Designing a minibinder against a Bacillales DUF3990 domain-containing protein

The surface this 92-residue minibinder covers on its target, a DUF3990 domain-containing protein from Bacillales, is a largely nonpolar patch of strand and helix bordered by loops. All structures and outcomes described here are computational predictions, assessed at the binding interface rather than measured.

Target: MMESYLFCYHGTIHRDGEAIQKRIDLSKARYRTDFGKGFYVTNNLKQAERWAIGRAKDEMVDGILPSGTVPVVVYFQLDIKKLMSLTTKQFAQPTKEWAEFIFNCRSTGMNNELYHAYDYTTGPLADGRTNILVRKMLKGIISIDEFLDGIKPLHIKNSQMALHTEAAIQCLKIVGVKEIEMD

Starting binder: DEEDEEDEEDEEDEEDEDDEDLGNFVILLLAQAIMQAFLELFPEIDREEAISLGIRYIRALMKNEDFRKEFPDVSARELKRAYRRIVRRHLR

This is the structural model for those sequences.
């Protein structure tokens, strides 16, 4: 029987990529993210490269990358059979329900809390300045429809998966790491 | 104004398409799960049988009330396309 797996990718900086190769540490994950605290992967290699470059740019000082901050992509195989036994929330399209979920995850994350108890979640990436839009919605300045319009991606084929629990993390197997050019 | 049934028989997918164009995680997970189920049920299934049976199963899923409730935002065309490509890559 051939093992059931998908390739997926995580973009980061070199030192964090080395740490991930040793162990994915969920305690270090941030709460204020689209689907809440977790380890995030994408099915789109170019998207992971954009994540890596963005992460490296956050570290840049006066146009110079500090030691250990070059962008890298970590390559994974995702064990589908194990994943199917876990709890999940899934979005195939950037729907109102997807936008509501992101709003709730990010607003709850402002208090360092998780909105949900799923093992993993997946859906489109939010585009734009999501935290600003969350604050506007909390103040009643914009509606849910305006929030959706503000975060809806132009290219909906890119998706992300957040692995929120150790059981979900166990579905990943590292298969490689590559440095990315910052062109 | 034809029915979608003709694209199930004669659709040709290029083998060189980028994996990132197959679909989002939901599409890929569903397609992979369907293929895996058929491989487990029919270990000797060939590529053409796996594609034919899986496409017919996907059509049935799109009409199933429980499936539509759980996956209201899944495109039949995207799922069939991803399924065909996943099967072709796994079975020669």
């Amino acid at each position: 029987m051939m093992e059931s797996y998908l390739f997926c990718y995580h973009g980061t900086i070199h030192r964090d990529g080395e740490a991930i190769q040793k162990r994915i540490d969920l305690s270090k994950a941030r709460y204020r993210t689209d689907f809440g605290k977790g380890f995030y992967v994408t099915n789109n290699l170019k998207q992971a490269e954009r994540w890596a470059i963005g992460r490296a740019k956050d570290e840049m000082v006066d146009g110079i990358l500090p030691s250990g901050t070059v962008p890298v992509v970590v390559y994974f195989q995702l064990d589908i059979k194990k994943l199917m036994s876990l709890t999940t929330k899934q979005f195939a399209q950037p729907t109102k329900e997807w936008a509501e979920f992101i709003f709730n995850c990010r607003s709850t994350g402002m208090n360092n809390e998780l909105y949900h108890a799923y093992d993993y979640t997946t859906g489109p990436l939010a585009d734009g300045r999501t935290n600003i839009l969350v604050r506007k919605m909390l103040k009643g300045i914009i509606s849910i429809d305006e929030f959706l319009d503000g975060i809806k991606p132009l290219h909906i084929k890119n998706s992300q998966m957040a692995l929120h629990t150790e059981a979900a993390i166990q579905c990943l197997k590292i298969v490689g790491v590559k440095e990315i050019e910052m062109d | 104004d034809e029915e979608d049934e003709e694209d199930e028989e004669d659709e040709e997918d290029e083998e060189d398409e980028d994996d990132e164009d197959l679909g989002n995680f939901v599409i890929l997970l569903l397609a992979q799960a369907i293929m895996q189920a058929f491989l487990e049920l029919f270990p000797e299934i060939d590529r053409e049988e796996a594609i034919s049976l899986g496409i017919r199963y996907i059509r049935a899923l799109m009409k199933n009330e429980d499936f539509r409730k759980e996956f209201p935002d899944v495109s039949a065309r995207e799922l069939k396309r991803a399924y065909r490509r996943i099967v072709r890559r796994h079975l020669r």

From the binder's second helix, Phe25 sits among the target's Cys8, Val41, Thr42, Asn43, Thr122, Ser159, Gln160 and Met161. Later turns meet target Leu6, Ile80, Lys81, Leu83 and Met84, while binder loops reach target Asn43, Ala92 and Gln93. This design is the current lead until a trial improves on it.

In trial 1, under p.Gln32Trp + p.Glu40Phe, interaction with the target is predicted to be disfavoured. Gln32 rests on target Ile80, and tryptophan adds Ser4, Lys81 and Met84. However, Phe40 makes no lasting contact where Glu40 formed a salt bridge with target Lys81. That loss may outweigh the extra packing, though neither mutation is tested alone.

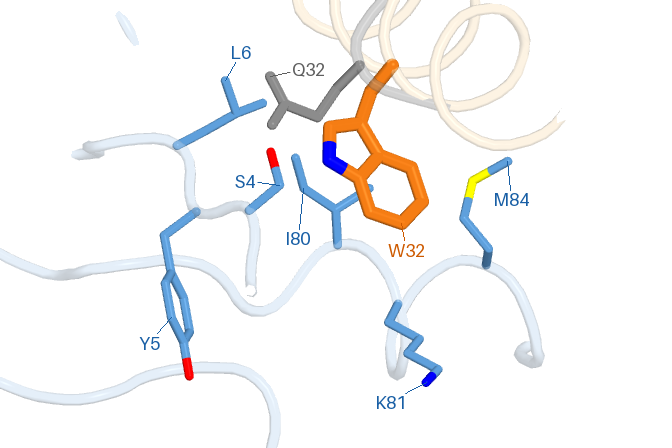
Binder p.Gln32Trp, old side chain gray and new orange, with target residues including Ser4, Ile80, Lys81 and Met84 in blue. These views use one predicted model apiece and draw its polar contacts as dashes; the discussion ignores those that don't recur across predictions.

For trial 2, p.Leu29Glu + p.Glu40Trp, the prediction is greatly weakened binding relative to the current lead. The binder cannot be placed reliably. Leu29 lay against target Leu6, Ile80 and Leu83, nonpolar surroundings that probably suit a carboxylate poorly, and tryptophan cannot preserve the salt bridge.

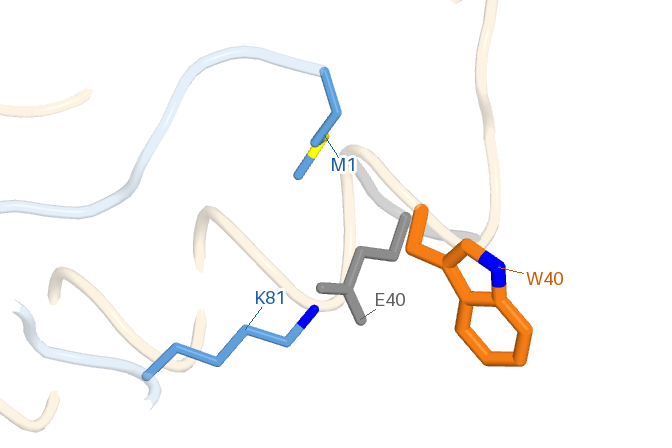
Binder p.Glu40Trp, overlaid on the earlier pose, with target Met1 and Lys81.

Trial 3, p.Val74Glu, weakens predicted affinity. This loop valine only grazes target Ala92, and glutamate finds no stable partner. The cost may be indirect: binder Asp73 loses its hydrogen bond to the Ala92 backbone, and the helix loses contact with target Leu83 and Met84.

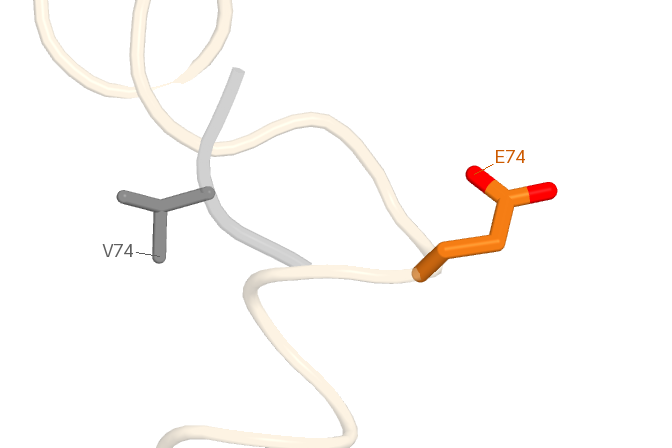
Binder p.Val74Glu, with the old binder overlaid on the new pose.

Under p.Phe71Tyr + p.Asp73Pro, in trial 4, modelled binding is disfavoured. Loop residue 71 exchanges a glancing contact with target Gln90 for packing against Ala92. Proline cannot reproduce the hydrogen bonds from Asp73 to the target backbone at Ala92 and Gln93, a plausible cost. The binder also shifts, breaking its Glu40 salt bridge.

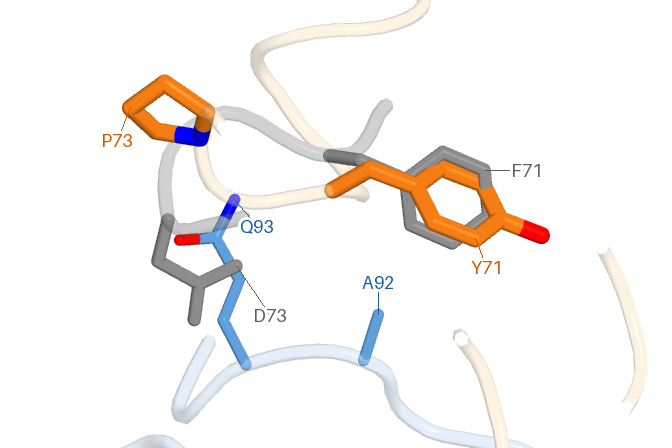
Binder p.Phe71Tyr + p.Asp73Pro with target Ala92 and Gln93, the old binder overlaid on the new pose.

For trial 5, p.Asp73Phe, computed binding falls far below that of the current lead. The ring lies against target Gln93 and Thr95, but both hydrogen bonds to the target backbone disappear. This single mutation suggests that nonpolar bulk cannot replace a hydrogen bond acceptor here.

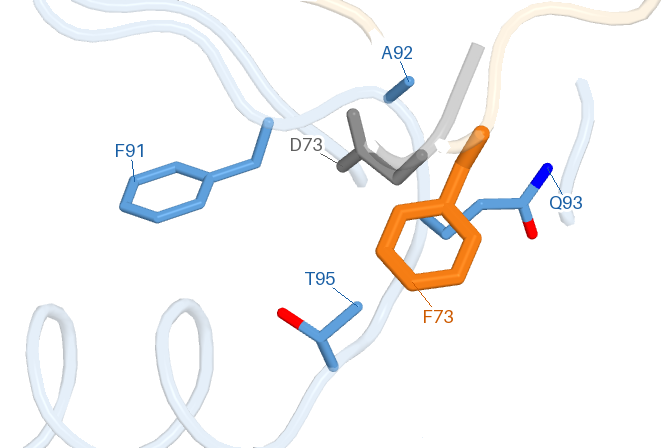
Binder p.Asp73Phe with target Phe91, Ala92, Gln93 and Thr95.

Trial 6, p.Asn24Pro + p.Val26Pro, improves predicted affinity. Pro24 trades a hydrogen bond to target Ala92 for packing against it, while Pro26 keeps valine's contacts with target Gln90, Phe91 and Ala92. Proline restricts backbone motion, so the pair may steady the start of the helix around binder Phe25. Both enter the current lead.

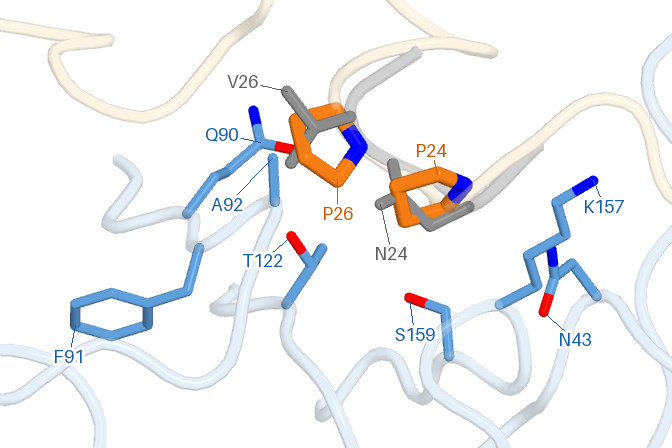
Binder p.Asn24Pro + p.Val26Pro with target residues including Gln90, Phe91 and Ala92.

Under p.Leu28Gly, in trial 7, the interaction is expected to be essentially unaffected. Leucine touches target Leu6 and Asn43, whereas glycine only brushes Leu6, so this helix side chain apparently contributes little. The current lead keeps leucine.

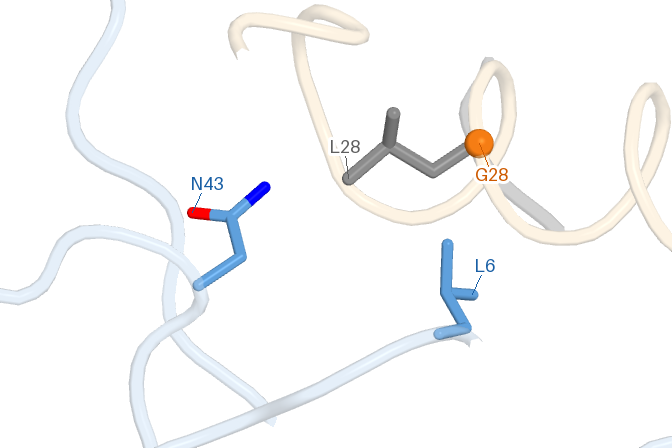
Binder p.Leu28Gly with target Leu6 and Asn43.

For trial 8, p.Gly23Leu + p.Phe25Gln, the prediction is much weaker binding. No dependable complex emerges. Glutamine puts a polar amide in place of the well-enclosed ring, and leucine may disturb the loop where the Gly23 backbone hydrogen-bonds to target Asn43.

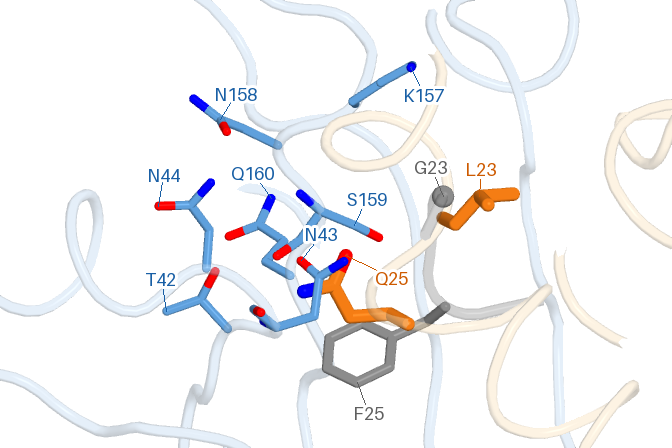
Binder p.Gly23Leu + p.Phe25Gln, overlaid on the earlier pose, with target residues including Asn43 and Ser159.

Trial 9, p.Phe25Tyr, sharply weakens predicted affinity. Only a hydroxyl is added, yet the binder's placement becomes uncertain. The target pocket that includes Cys8 and Met161 may lack room for that group or repay its desolvation poorly.

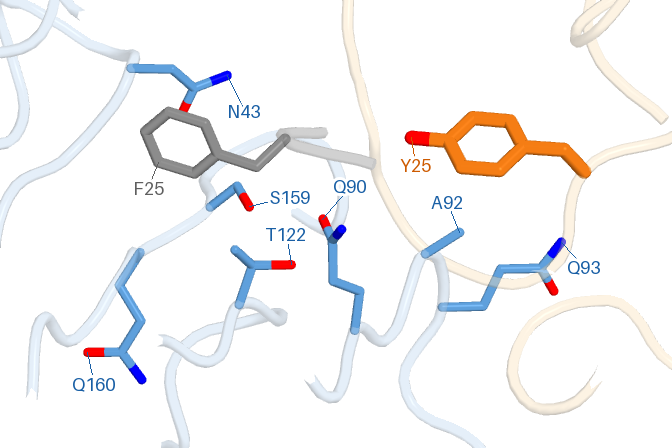
Binder p.Phe25Tyr, overlaid on the earlier pose, with target residues including Asn43, Thr122 and Ser159.

Under p.Phe25Tyr + p.Leu39Phe, in trial 10, modelled binding is strongly disfavoured, again without a reliable arrangement. Leu39, farther along the binder helix, had no persistent target contact, and a ring there fails to offset the tyrosine.

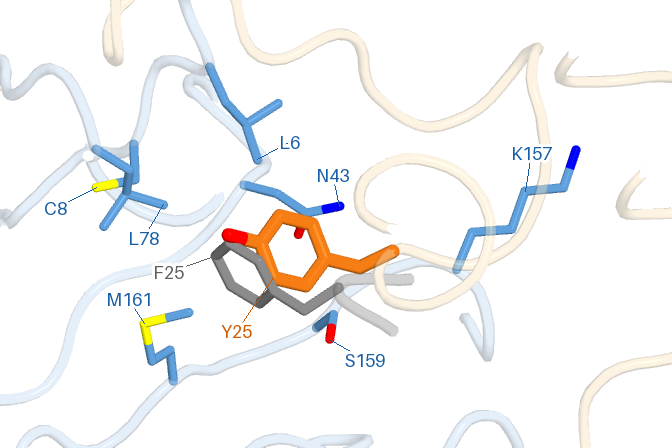
Binder p.Phe25Tyr, overlaid on the earlier pose, with target residues including Cys8, Asn43 and Met161.

For trial 11, p.Asp73Asn + p.Val74Leu, computed binding is weaker than in the current lead. Asn73 still touches target Gln93 but loses aspartate's hydrogen bonds, and Leu74 loses valine's faint contact with target Ala92. Since asparagine resembles aspartate in shape, the carboxylate may be what matters, although leucine could share the responsibility.

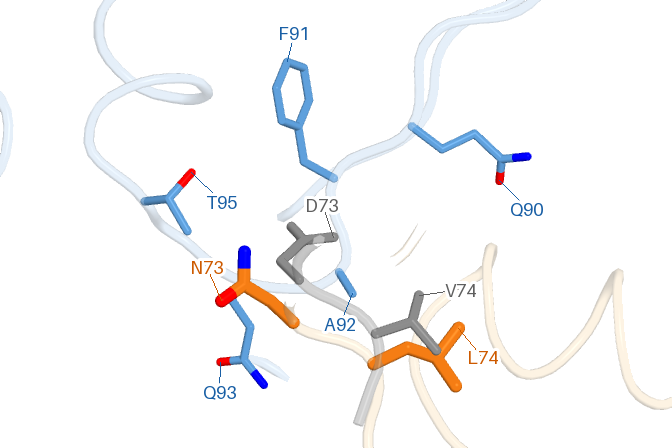
Binder p.Asp73Asn + p.Val74Leu with target residues including Phe91, Ala92 and Gln93.

Trial 12, p.Leu29Ile, improves predicted affinity. In the current lead, Leu29 leans on target Leu6; isoleucine instead meets the target's helical Ile80 and Leu83. The side chains are isomers, so the gain probably reflects shape, with branching nearer the backbone fitting this patch better. Ile29 is carried forward.

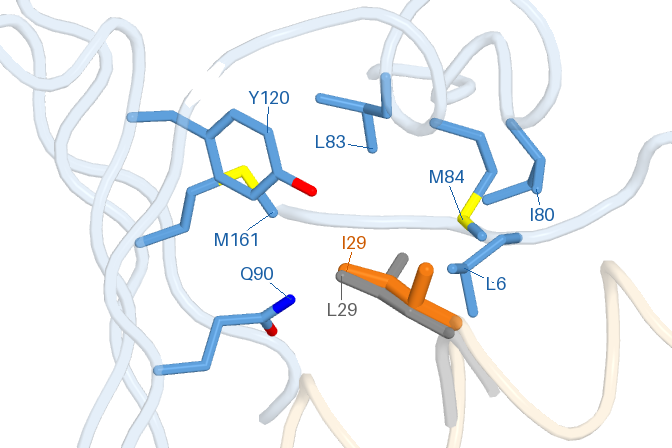
Binder p.Leu29Ile with target residues including Leu6, Ile80 and Leu83.

Under p.Phe25Tyr + p.Phe71Ile, in trial 13, the interaction is predicted to be heavily disfavoured. Tyr25 gains a hydrogen bond to the target's Asn43 backbone but loses Cys8 and Val41, and the binder shifts. Ile71 gives up packing against target Gln90. The new bond apparently cannot compensate for the altered fit.

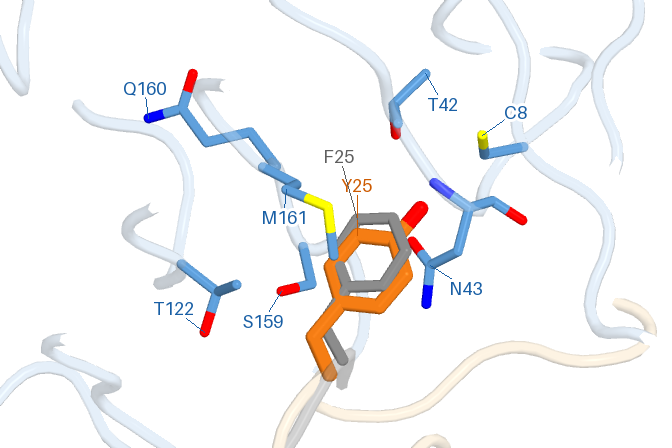
Binder p.Phe25Tyr with target residues including Cys8, Asn43 and Met161.

For trial 14, p.Ile29Leu + p.Asp73Pro, the prediction is weakened binding. Leu29 contacts target Met161 instead of Ile80 and Leu83, while Pro73 skims target Ala92 and Gln93 without hydrogen bonds. Earlier trials suggest that both mutations contribute.

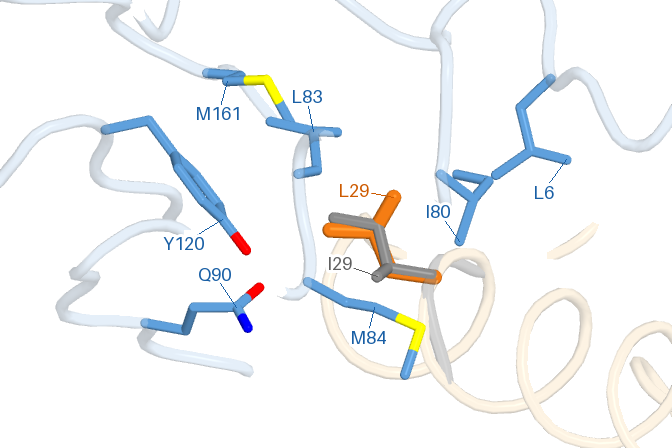
Binder p.Ile29Leu with target residues including Ile80, Leu83 and Met161.

Trial 15, p.Phe25Gln + p.Leu28Val, greatly weakens expected affinity and yields no trustworthy placement. Because binder position 28 tolerated glycine, removing the ring from the target pocket is the likelier cause, though valine's effect is not isolated.

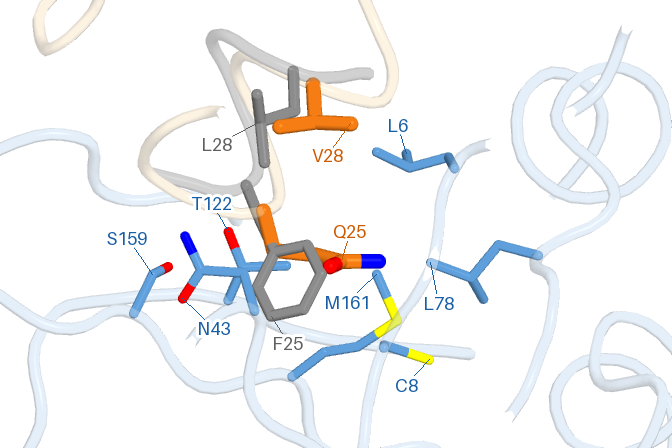
Binder p.Phe25Gln + p.Leu28Val, overlaid on the earlier pose, with target residues including Leu6, Cys8 and Asn43.

Under p.Ala33Ser + p.Phe71Leu, in trial 16, modelled binding is about the same. Serine, small like alanine, still sits against target Met84, while leucine loosens the contact with target Gln90. Both positions seem to allow some variation, but neither mutation is kept.

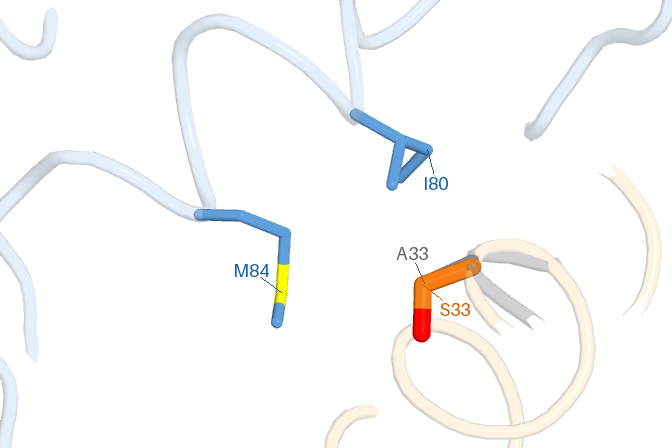
Binder p.Ala33Ser with target Ile80 and Met84.

For trial 17, p.Phe25His + p.Gln36Asp, computed binding is far weaker, and the geometry of the complex is uncertain. Histidine is smaller and more polar than phenylalanine, so it probably fills the pocket poorly. The shorter aspartate may also forfeit the hydrogen bond from Gln36 to target Ser4.

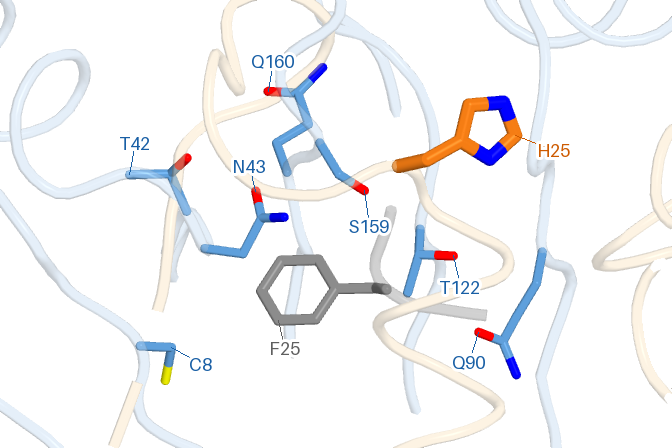
Binder p.Phe25His, overlaid on the earlier pose, with target residues including Cys8, Thr42 and Thr122.

Trial 18, p.Glu20Asn + p.Met35Lys, improves predicted affinity. Neither original residue holds a steady target contact in the current lead. Asn20, in a loop, now packs against target Asn43 and hydrogen-bonds to its backbone, while helical Lys35 just reaches target Ser4. The contacts point to Asn20, but the effects cannot be separated. Both mutations are kept.

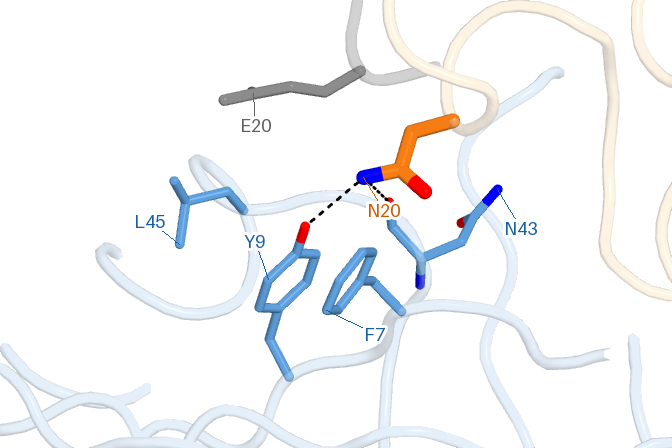
Binder p.Glu20Asn with target Phe7, Tyr9, Asn43 and Leu45.

The best design therefore carries p.Glu20Asn + p.Asn24Pro + p.Val26Pro + p.Leu29Ile + p.Met35Lys. It is predicted to bind far better than the starting binder, through a confidently modelled interface.

Final binder: DEEDEEDEEDEEDEEDEDDNDLGPFPILILAQAIKQAFLELFPEIDREEAISLGIRYIRALMKNEDFRKEFPDVSARELKRAYRRIVRRHLR

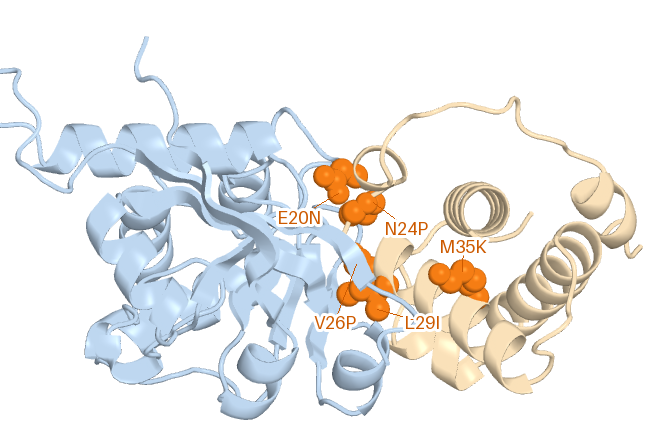
The final complex, with the target pale blue, the binder pale orange and side chains that differ from the start as orange spheres.

Against this target, the predictions favour phenylalanine at binder position 25, in the pocket by target Cys8 and Met161, and aspartate at 73, hydrogen-bonded to the target backbone at Ala92 and Gln93. At 29 they prefer isoleucine, facing target Ile80 and Leu83. They also favour two pairs, each tested only together: prolines at 24 and 26, and asparagine at 20 with lysine at 35. Binder Gln36 and Glu40 supply polar partners for target Ser4 and Lys81, though their individual value is untested. Binder positions 28, 33 and 71 appear more forgiving. The predictions argue against added polarity at 25, even one hydroxyl, against replacing Asp73 or putting glutamate at 74, and, less certainly, against a negative charge at 29.